# Swapping side chains in a minibinder against Pcc1

The target was the archaeal protein Pcc1, annotated as a transcription factor.

Target sequence: MITCTLEISENVGELYKVFLSEKLQSDRASCRMTKGRTLKFEIEAKDPVSMRAFTNSILRIIETHEKISRVK

Starting binder sequence: VRRVISARFKDEEEPNEAEDVENVKLKIKFISGDGPGFIRLSFSVDDDDGAETLEMLLDLVLRYVKRLGAEIVELEVEIEN

This is the structural model for those sequences.
């Protein structure tokens, strides 16, 4: 059992809205998102591969939004 | 460019058996075109998976920061066995 808190300082308000509309679901991991001064993801996964996969999904969504914002 | 790396271990002896990496705090400060930012990870592991988890998550976060085009200013890792 692995638990992880991922905390991101950039674009908190915008990313919060993005992740409210996204489906972050996995049979191998769960996540709880909290908005404050930073955007926090509390992740639980049963093994390192599952934790990496779920965390990567979060980071890729953020990266996609960064790309869209910069192109404009 | 400034790098700060710190590690703290309880064991002074070289063990012949694996020690669990139970708690890790990882903080990366970076500078991008939009100014300074950071990513912080704290994770806990119940078994022998701590070192593998650290390797995988650290790699993920470093790649993410690189894809942002950001410059890492500070990297801090704290490990408790």
């Amino acid at each position: 059992m692995i638990t992880c808190t991922l905390e991101i300082s950039e674009n908190v308000g915008e990313l919060y809205k993005v992740f409210l509309s996204e489906k972050l679901q996995s049979d191998r991991a769960s996540c709880r998102m909290t908005k404050g001064r930073t955007l926090k993801f509390e992740i639980e996964a049963k093994d390192p591969v599952s934790m990496r996969a779920f965390t990567n999904s979060i980071l890729r969504i953020i990266e996609t939004h960064e790309k869209i914002s910069r192109v404009k | 460019v400034r790098r700060v790396i710190s590690a703290r271990f309880k064991d002074e002896e070289e063990p012949n058996e694996a020690e669990d990496v139970e708690n890790v705090k990882l903080k990366i400060k970076f500078i991008s075109g939009d100014g300074p930012g950071f990513i912080r990870l704290s994770f806990s592991v119940d078994d022998d998976d701590g070192a593998e988890t650290l390797e995988m998550l650290l790699d993920l976060v470093l790649r993410y920061v690189k894809r942002l085009g950001a410059e890492i200013v500070e990297l801090e890792v704290e490990i408790e066995n």

All structures and binding outcomes described here were computed, not measured.

## Candidate 1: L60Y and Y64P

The swaps L60Y and Y64P, in the binder's first helix, were predicted to weaken binding greatly. In the parent sequence, L60 had rested against target R52, T55 and N56, and Y64 against L59 and I62 further along the same target helix. The candidate could not be placed reliably on the target. Proline tends to break helices, and tyrosine may have crowded a site that fitted leucine, so either could have been responsible. Neither was kept.

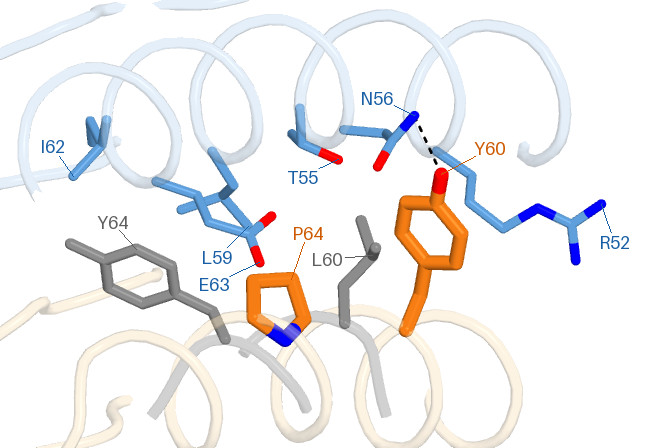
L60Y and Y64P beside target R52, T55, N56, L59 and I62, with old side chains in gray, new ones in orange and target residues in blue. These views use one predicted model apiece and draw its polar contacts as dashes; the text follows the consensus of the predictions, so the two can differ.

## Candidate 2: F38L and R40N

With F38L in a binder loop and R40N in the third strand, predicted binding was essentially unchanged. L38 gave up the ring's packing against target E7, S9 and T38 but retained a hydrogen bond to S9. N40 lost the salt bridge to target E7 while still pairing with its backbone. This suggested that the backbone mattered more here than either side chain. The parent sequence stayed.

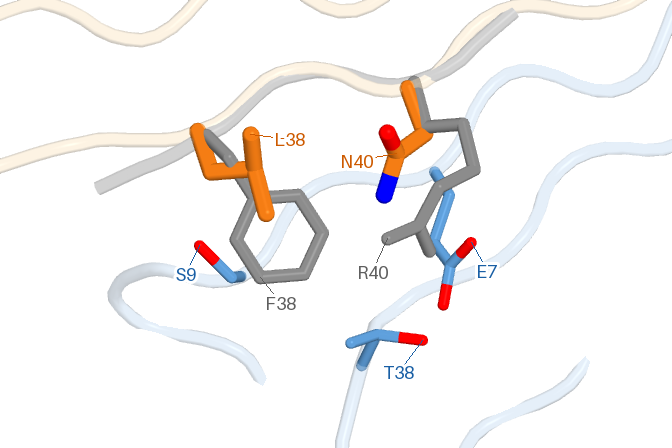
F38L and R40N near target E7, S9 and T38.

## Candidate 3: F43V, D47K and D59G

Combining F43V and D47K in the third strand with D59G in the first helix reduced predicted binding. V43 still touched target C4, but the faint contacts of binder D47 with target M1 and binder D59 with target R52 disappeared. Binder D46 also lost its backbone pairing with target M1. A smaller hydrophobic side chain or a helix-destabilizing glycine may have loosened the fit, and the swaps were discarded.

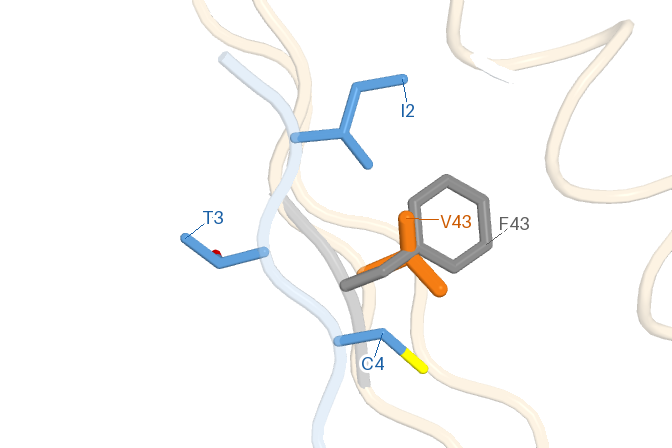
F43V beside target I2, T3 and C4.

## Candidate 4: L41Q and Y64K

This candidate, carrying L41Q and Y64K, scored far below the parent sequence and was dropped. Binder L41 had covered C4 and L6 on the target's strand, while binder Y64 had covered L59 and I62 on its helix. No dependable complex emerged. Polar or charged groups are costly to bury against hydrophobic surfaces, which could explain the loss at either site.

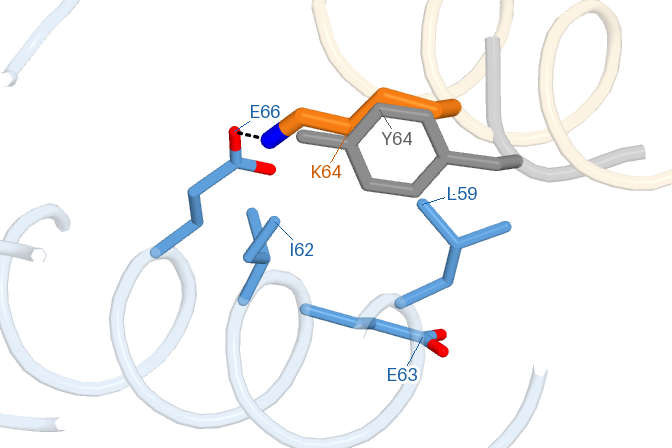
Y64K near target L59, I62, E63 and E66.

## Candidate 5: K29R and L41I

K29R and L41I left predicted binding about where it had been. Position 29, in the binder's second strand, had no lasting target contact with either side chain. I41 still met target L6, though no longer C4, so a hydrophobic replacement of the same size appeared tolerable. Neither swap was adopted from this candidate.

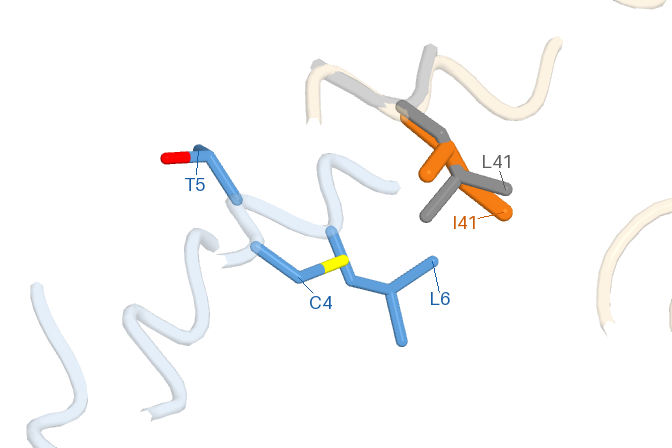
L41I beside target C4, T5 and L6.

## Candidate 6: R40K, D46E and L57W

The candidate with R40K, D46E and L57W ranked worse than the parent sequence and was set aside. Binder R40 and D46 had paired with the backbones of target E7 and M1, and L57, in the binder's first helix, had nestled against target M51 and T55. The new arrangement was too uncertain to interpret. Both strand swaps preserved charge, making the bulky tryptophan a plausible but unproven cause.

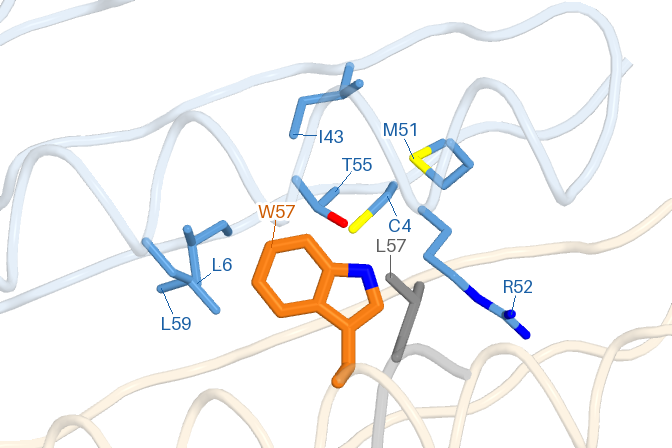
L57W among target C4, L6, I43, M51, T55 and L59.

## Candidate 7: I39N and L60V

Predicted binding was reduced by I39N and L60V, so the parent sequence remained. Binder I39 had only grazed target L6 and E7, whereas L60 had sat against target R52, T55 and N56. Valine is shorter than leucine and less suited to a helix, which may have mattered. Without a trustworthy model of the complex, an effect of N39 could not be excluded.

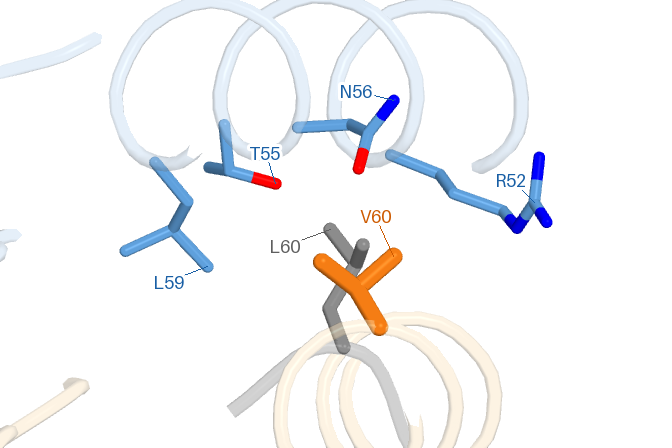
L60V facing target R52, T55, N56 and L59.

## Candidate 8: D46E and M56D

Together, D46E and M56D scored about level with the parent sequence. Binder E46 preserved the contacts with target M1. In the binder's first helix, M56 had spanned target P48, V49 and R52; D56 reached only R52 but formed a salt bridge with it. The charge pair may have offset the lost packing. These swaps were not carried forward.

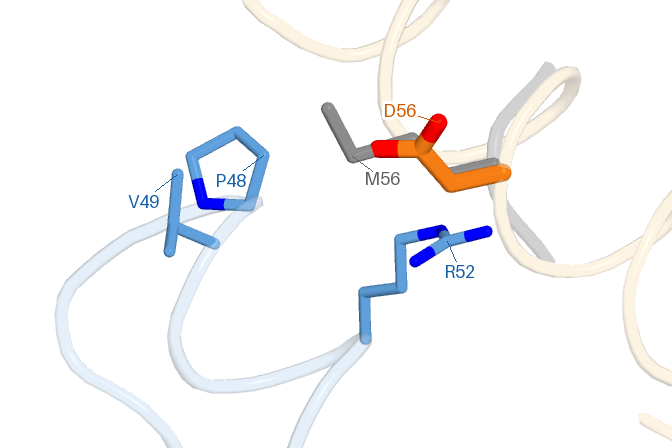
M56D near target P48, V49 and R52.

## Candidate 9: R2N and G33R

Two loop swaps, R2N and G33R, were predicted to strengthen binding. Binder position 2 made no persistent target contact before or after. G33 had made none either, but R33 lay against target R70. Arginines can stack, yet their like charges repel, so the contacts did not clearly explain the gain. Both swaps entered the parent sequence.

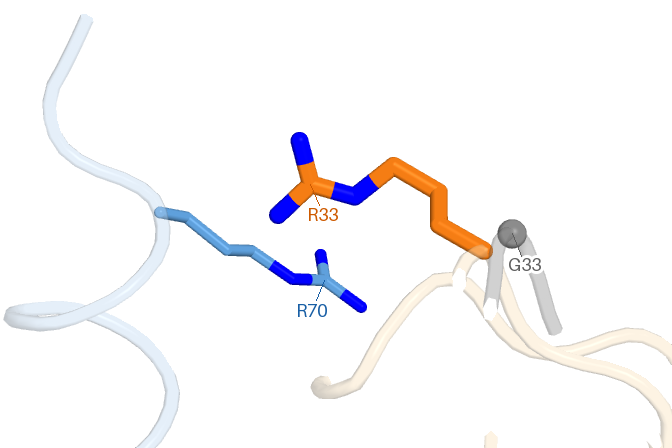
G33R beside target R70.

## Candidate 10: L41I, F43W and D49E

With L41I, F43W and D49E, predicted binding was sharply reduced. Binder L41 and F43 had touched target L6 and C4 respectively, and the loop residue D49 had touched target P48. The candidate found no convincing position on the target and was rejected. Since L41I had been tolerated earlier, suspicion fell on the other swaps, particularly the larger ring at position 43.

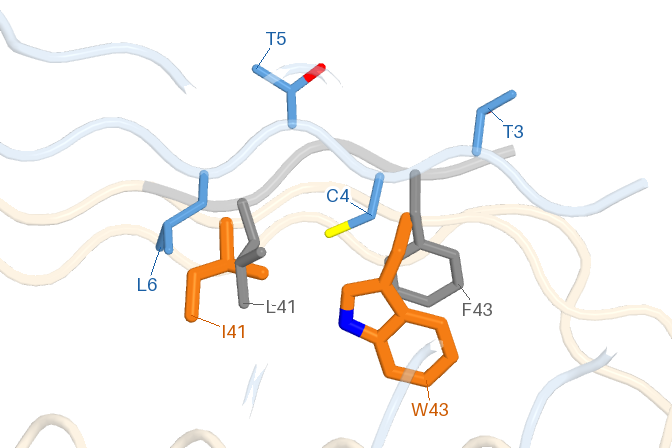
L41I and F43W along target T3, C4, T5 and L6.

## Candidate 11: I39K and L41I

Pairing I39K with L41I in the third strand improved predicted binding. Where I39 had merely brushed the target, K39 lay against target I8 and formed a salt bridge with target E66. I41 contacted target C4 as well as L6, and binder F43 gained contact with target M51. L41I had brought no evident gain in candidate 5, so the lysine's reach to an acidic residue was the likelier contributor, though it was not tested alone. This became the parent sequence.

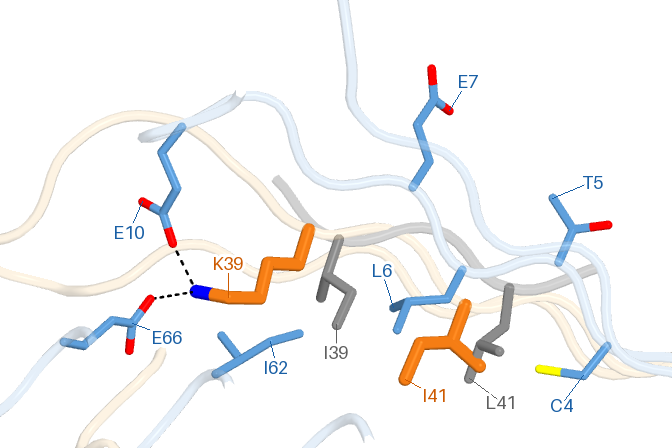
I39K and L41I near target C4, L6, E7, E10 and E66.

## Candidate 12: K39Q, F43G and Y64F

The combination of K39Q, F43G and Y64F ranked far worse and was not kept. Glutamine removed the charge that had paired with target E66, and glycine removed the ring that had covered target C4 and M51. Phenylalanine lacked the hydroxyl of binder Y64, which had leaned on target L59. No reliable complex was obtained, and these losses could not be separated.

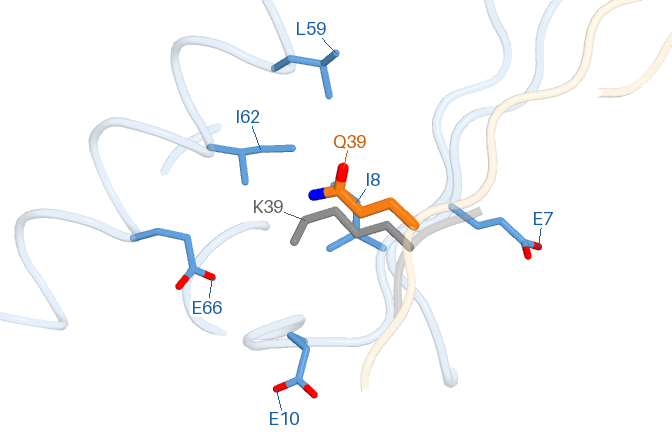
K39Q near target E7, I8, E10, I62 and E66.

## Candidate 13: F30Y, S32R and S42A

With F30Y and S32R in the second strand and S42A in the third, the candidate scored above the parent sequence. Neither F30 nor S32 had engaged the target consistently. Now Y30 rested on target E66 and hydrogen-bonded to it, while R32 bonded to its backbone.

The binder also shifted, moving its strand pairing along by two residues. A42 paired with target E7, where S42 had paired with T5, and binder R40 replaced F38 as the backbone partner of target S9. New hydrogen-bond donors around target E66 may have favored this arrangement, but no single swap could be credited. All three were carried forward.

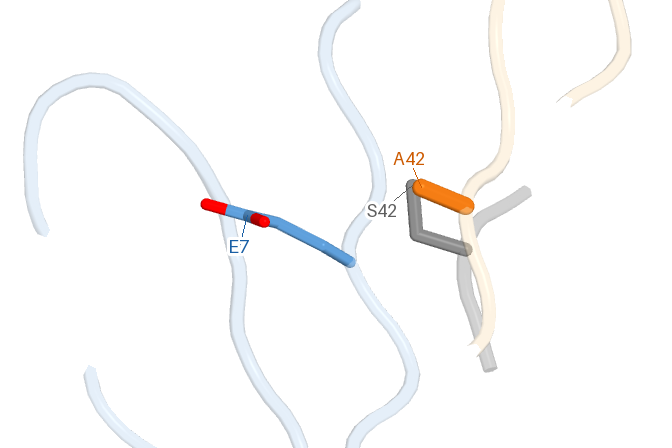
S42A beside target E7, with the old binder superimposed on the new pose.

## Candidate 14: V21I and Y64H

V21I and Y64H were predicted to weaken binding substantially. Binder loop position 21 had no stable target contact in either form. Y64 had lain across target L59, I62 and E63 and hydrogen-bonded to target E66. H64 kept those packing partners but bonded to the backbone of target L59 instead. The smaller, more polar ring and the lost bond to E66 offered the likeliest explanation. The parent sequence was retained.

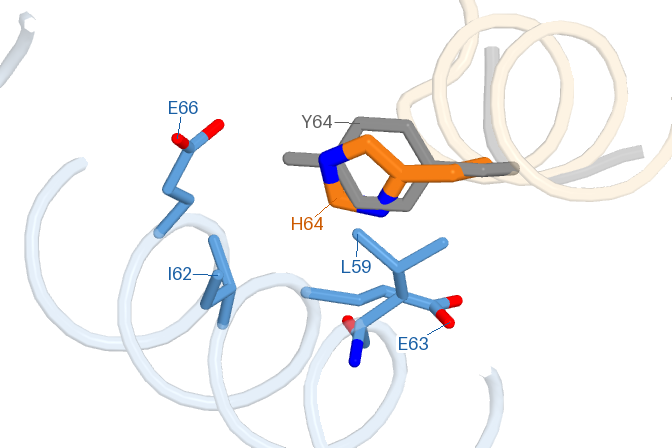
Y64H against target L59, I62, E63 and E66.

## Candidate 15: K25T and M56E

The K25T and M56E candidate scored far below the parent sequence and was discarded. Position 25, in the binder's second strand, stayed out of the interface. E56 kept methionine's contact with target R52 and added a salt bridge, but binder Y30 lost its hydrogen bond to target E66, and binder F43 lost contact with target L59.

An acidic residue at position 56 had been tolerated in candidate 8, before the binder shifted, so charge alone did not explain the result. The longer side chain may have unsettled the newer arrangement.

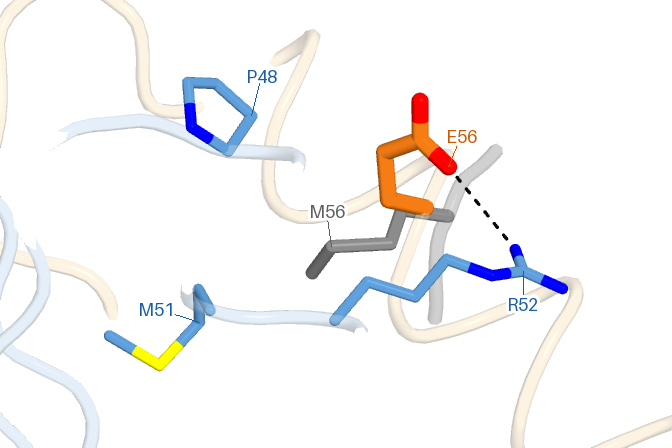
M56E near target P48, M51 and R52.

## Candidate 16: G37A, V61A and Y64H

Predicted binding was greatly reduced by G37A, V61A and Y64H, and none was kept. Binder A37, in a loop, made no regular target contact, while A61, in the first helix, gained only a glancing one with target L59. H64 still covered target L59, I62 and E63 but hydrogen-bonded to E63 in place of E66. Binder Y30 and R32 also lost their hydrogen bonds to target E66, although R32 gained salt bridges to it and to target E10. This second loss with histidine strengthened the case for tyrosine.

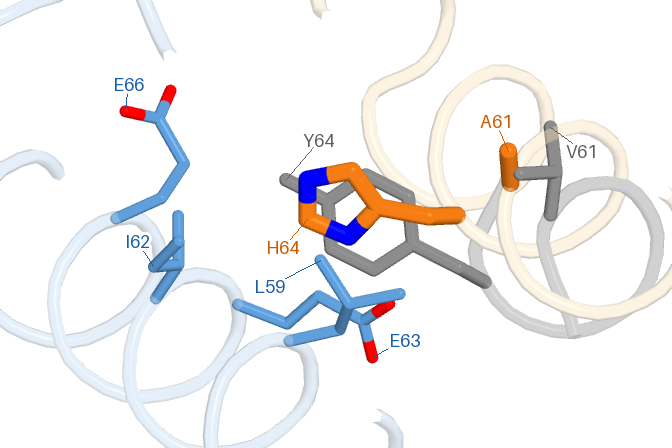
Y64H and V61A near target L59, I62, E63 and E66.

## Candidate 17: G37A, K39I and A70G

G37A, K39I and A70G made no appreciable difference to predicted binding. Binder A37 picked up contact with target E10, and I39 met target L6 and I8, where K39 had met E10 and E66. Position 70, in the binder's fourth strand, remained outside the interface. The binder shifted again, with Y30 bonding to target E10 instead of E66. The new contacts may have balanced those lost, and the parent sequence stood.

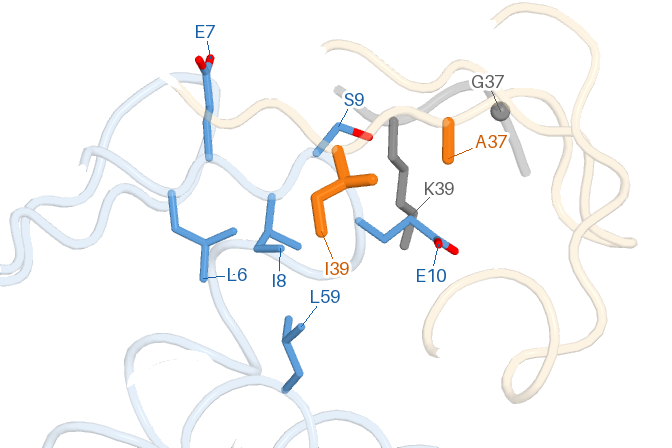
K39I and G37A near target L6, I8 and E10, with the old binder superimposed on the new pose.

## The best design

Candidate 13 was the best overall and ranked far better than the starting design, with a confidently predicted interface. It carried R2N, F30Y, S32R, G33R, I39K, L41I and S42A.

Final sequence: VNRVISARFKDEEEPNEAEDVENVKLKIKYIRRDGPGFKRIAFSVDDDDGAETLEMLLDLVLRYVKRLGAEIVELEVEIEN

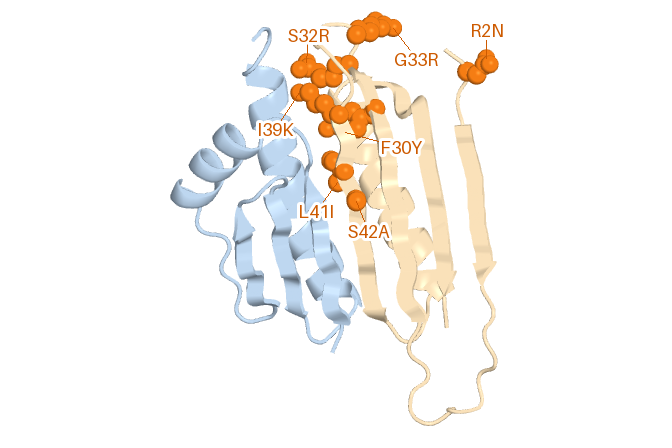
The whole final complex, with the target in pale blue, the binder in pale orange and side chains that differ from the start as orange spheres.

## What the predictions favored against Pcc1

The predictions favored a binder that paired one strand with the target's strand and laid a helix along the target's helix. Binder R40, A42, S44 and D46 made backbone hydrogen bonds with target S9, E7, T5 and T3 respectively. Between them, hydrophobic side chains were preferred: isoleucine or leucine at position 41 against target L6, and phenylalanine at 43 against target L6, T55 and L59.

On the binder helix, the preferred residues were leucine at 60, against target R52, T55 and N56, and tyrosine at 64, which covered target L59 and I62 while bonding to E66. Every candidate that replaced binder F43, L60 or Y64 ranked worse, though always with other swaps present. Around this core, the best design offered polar partners: binder Y30 and R32 for target E66, R40 for target E10, D59 for target R52 and R67 for target E63. Binder position 39 appeared to accept either lysine or isoleucine.

The predictions argued against proline in the contacting helix, polar replacements in the hydrophobic core and large changes of size at binder positions 43, 57 and 60. They also cautioned against judging a swap by a new salt bridge alone, since such bridges appeared in candidates with improved, unchanged and reduced predicted binding.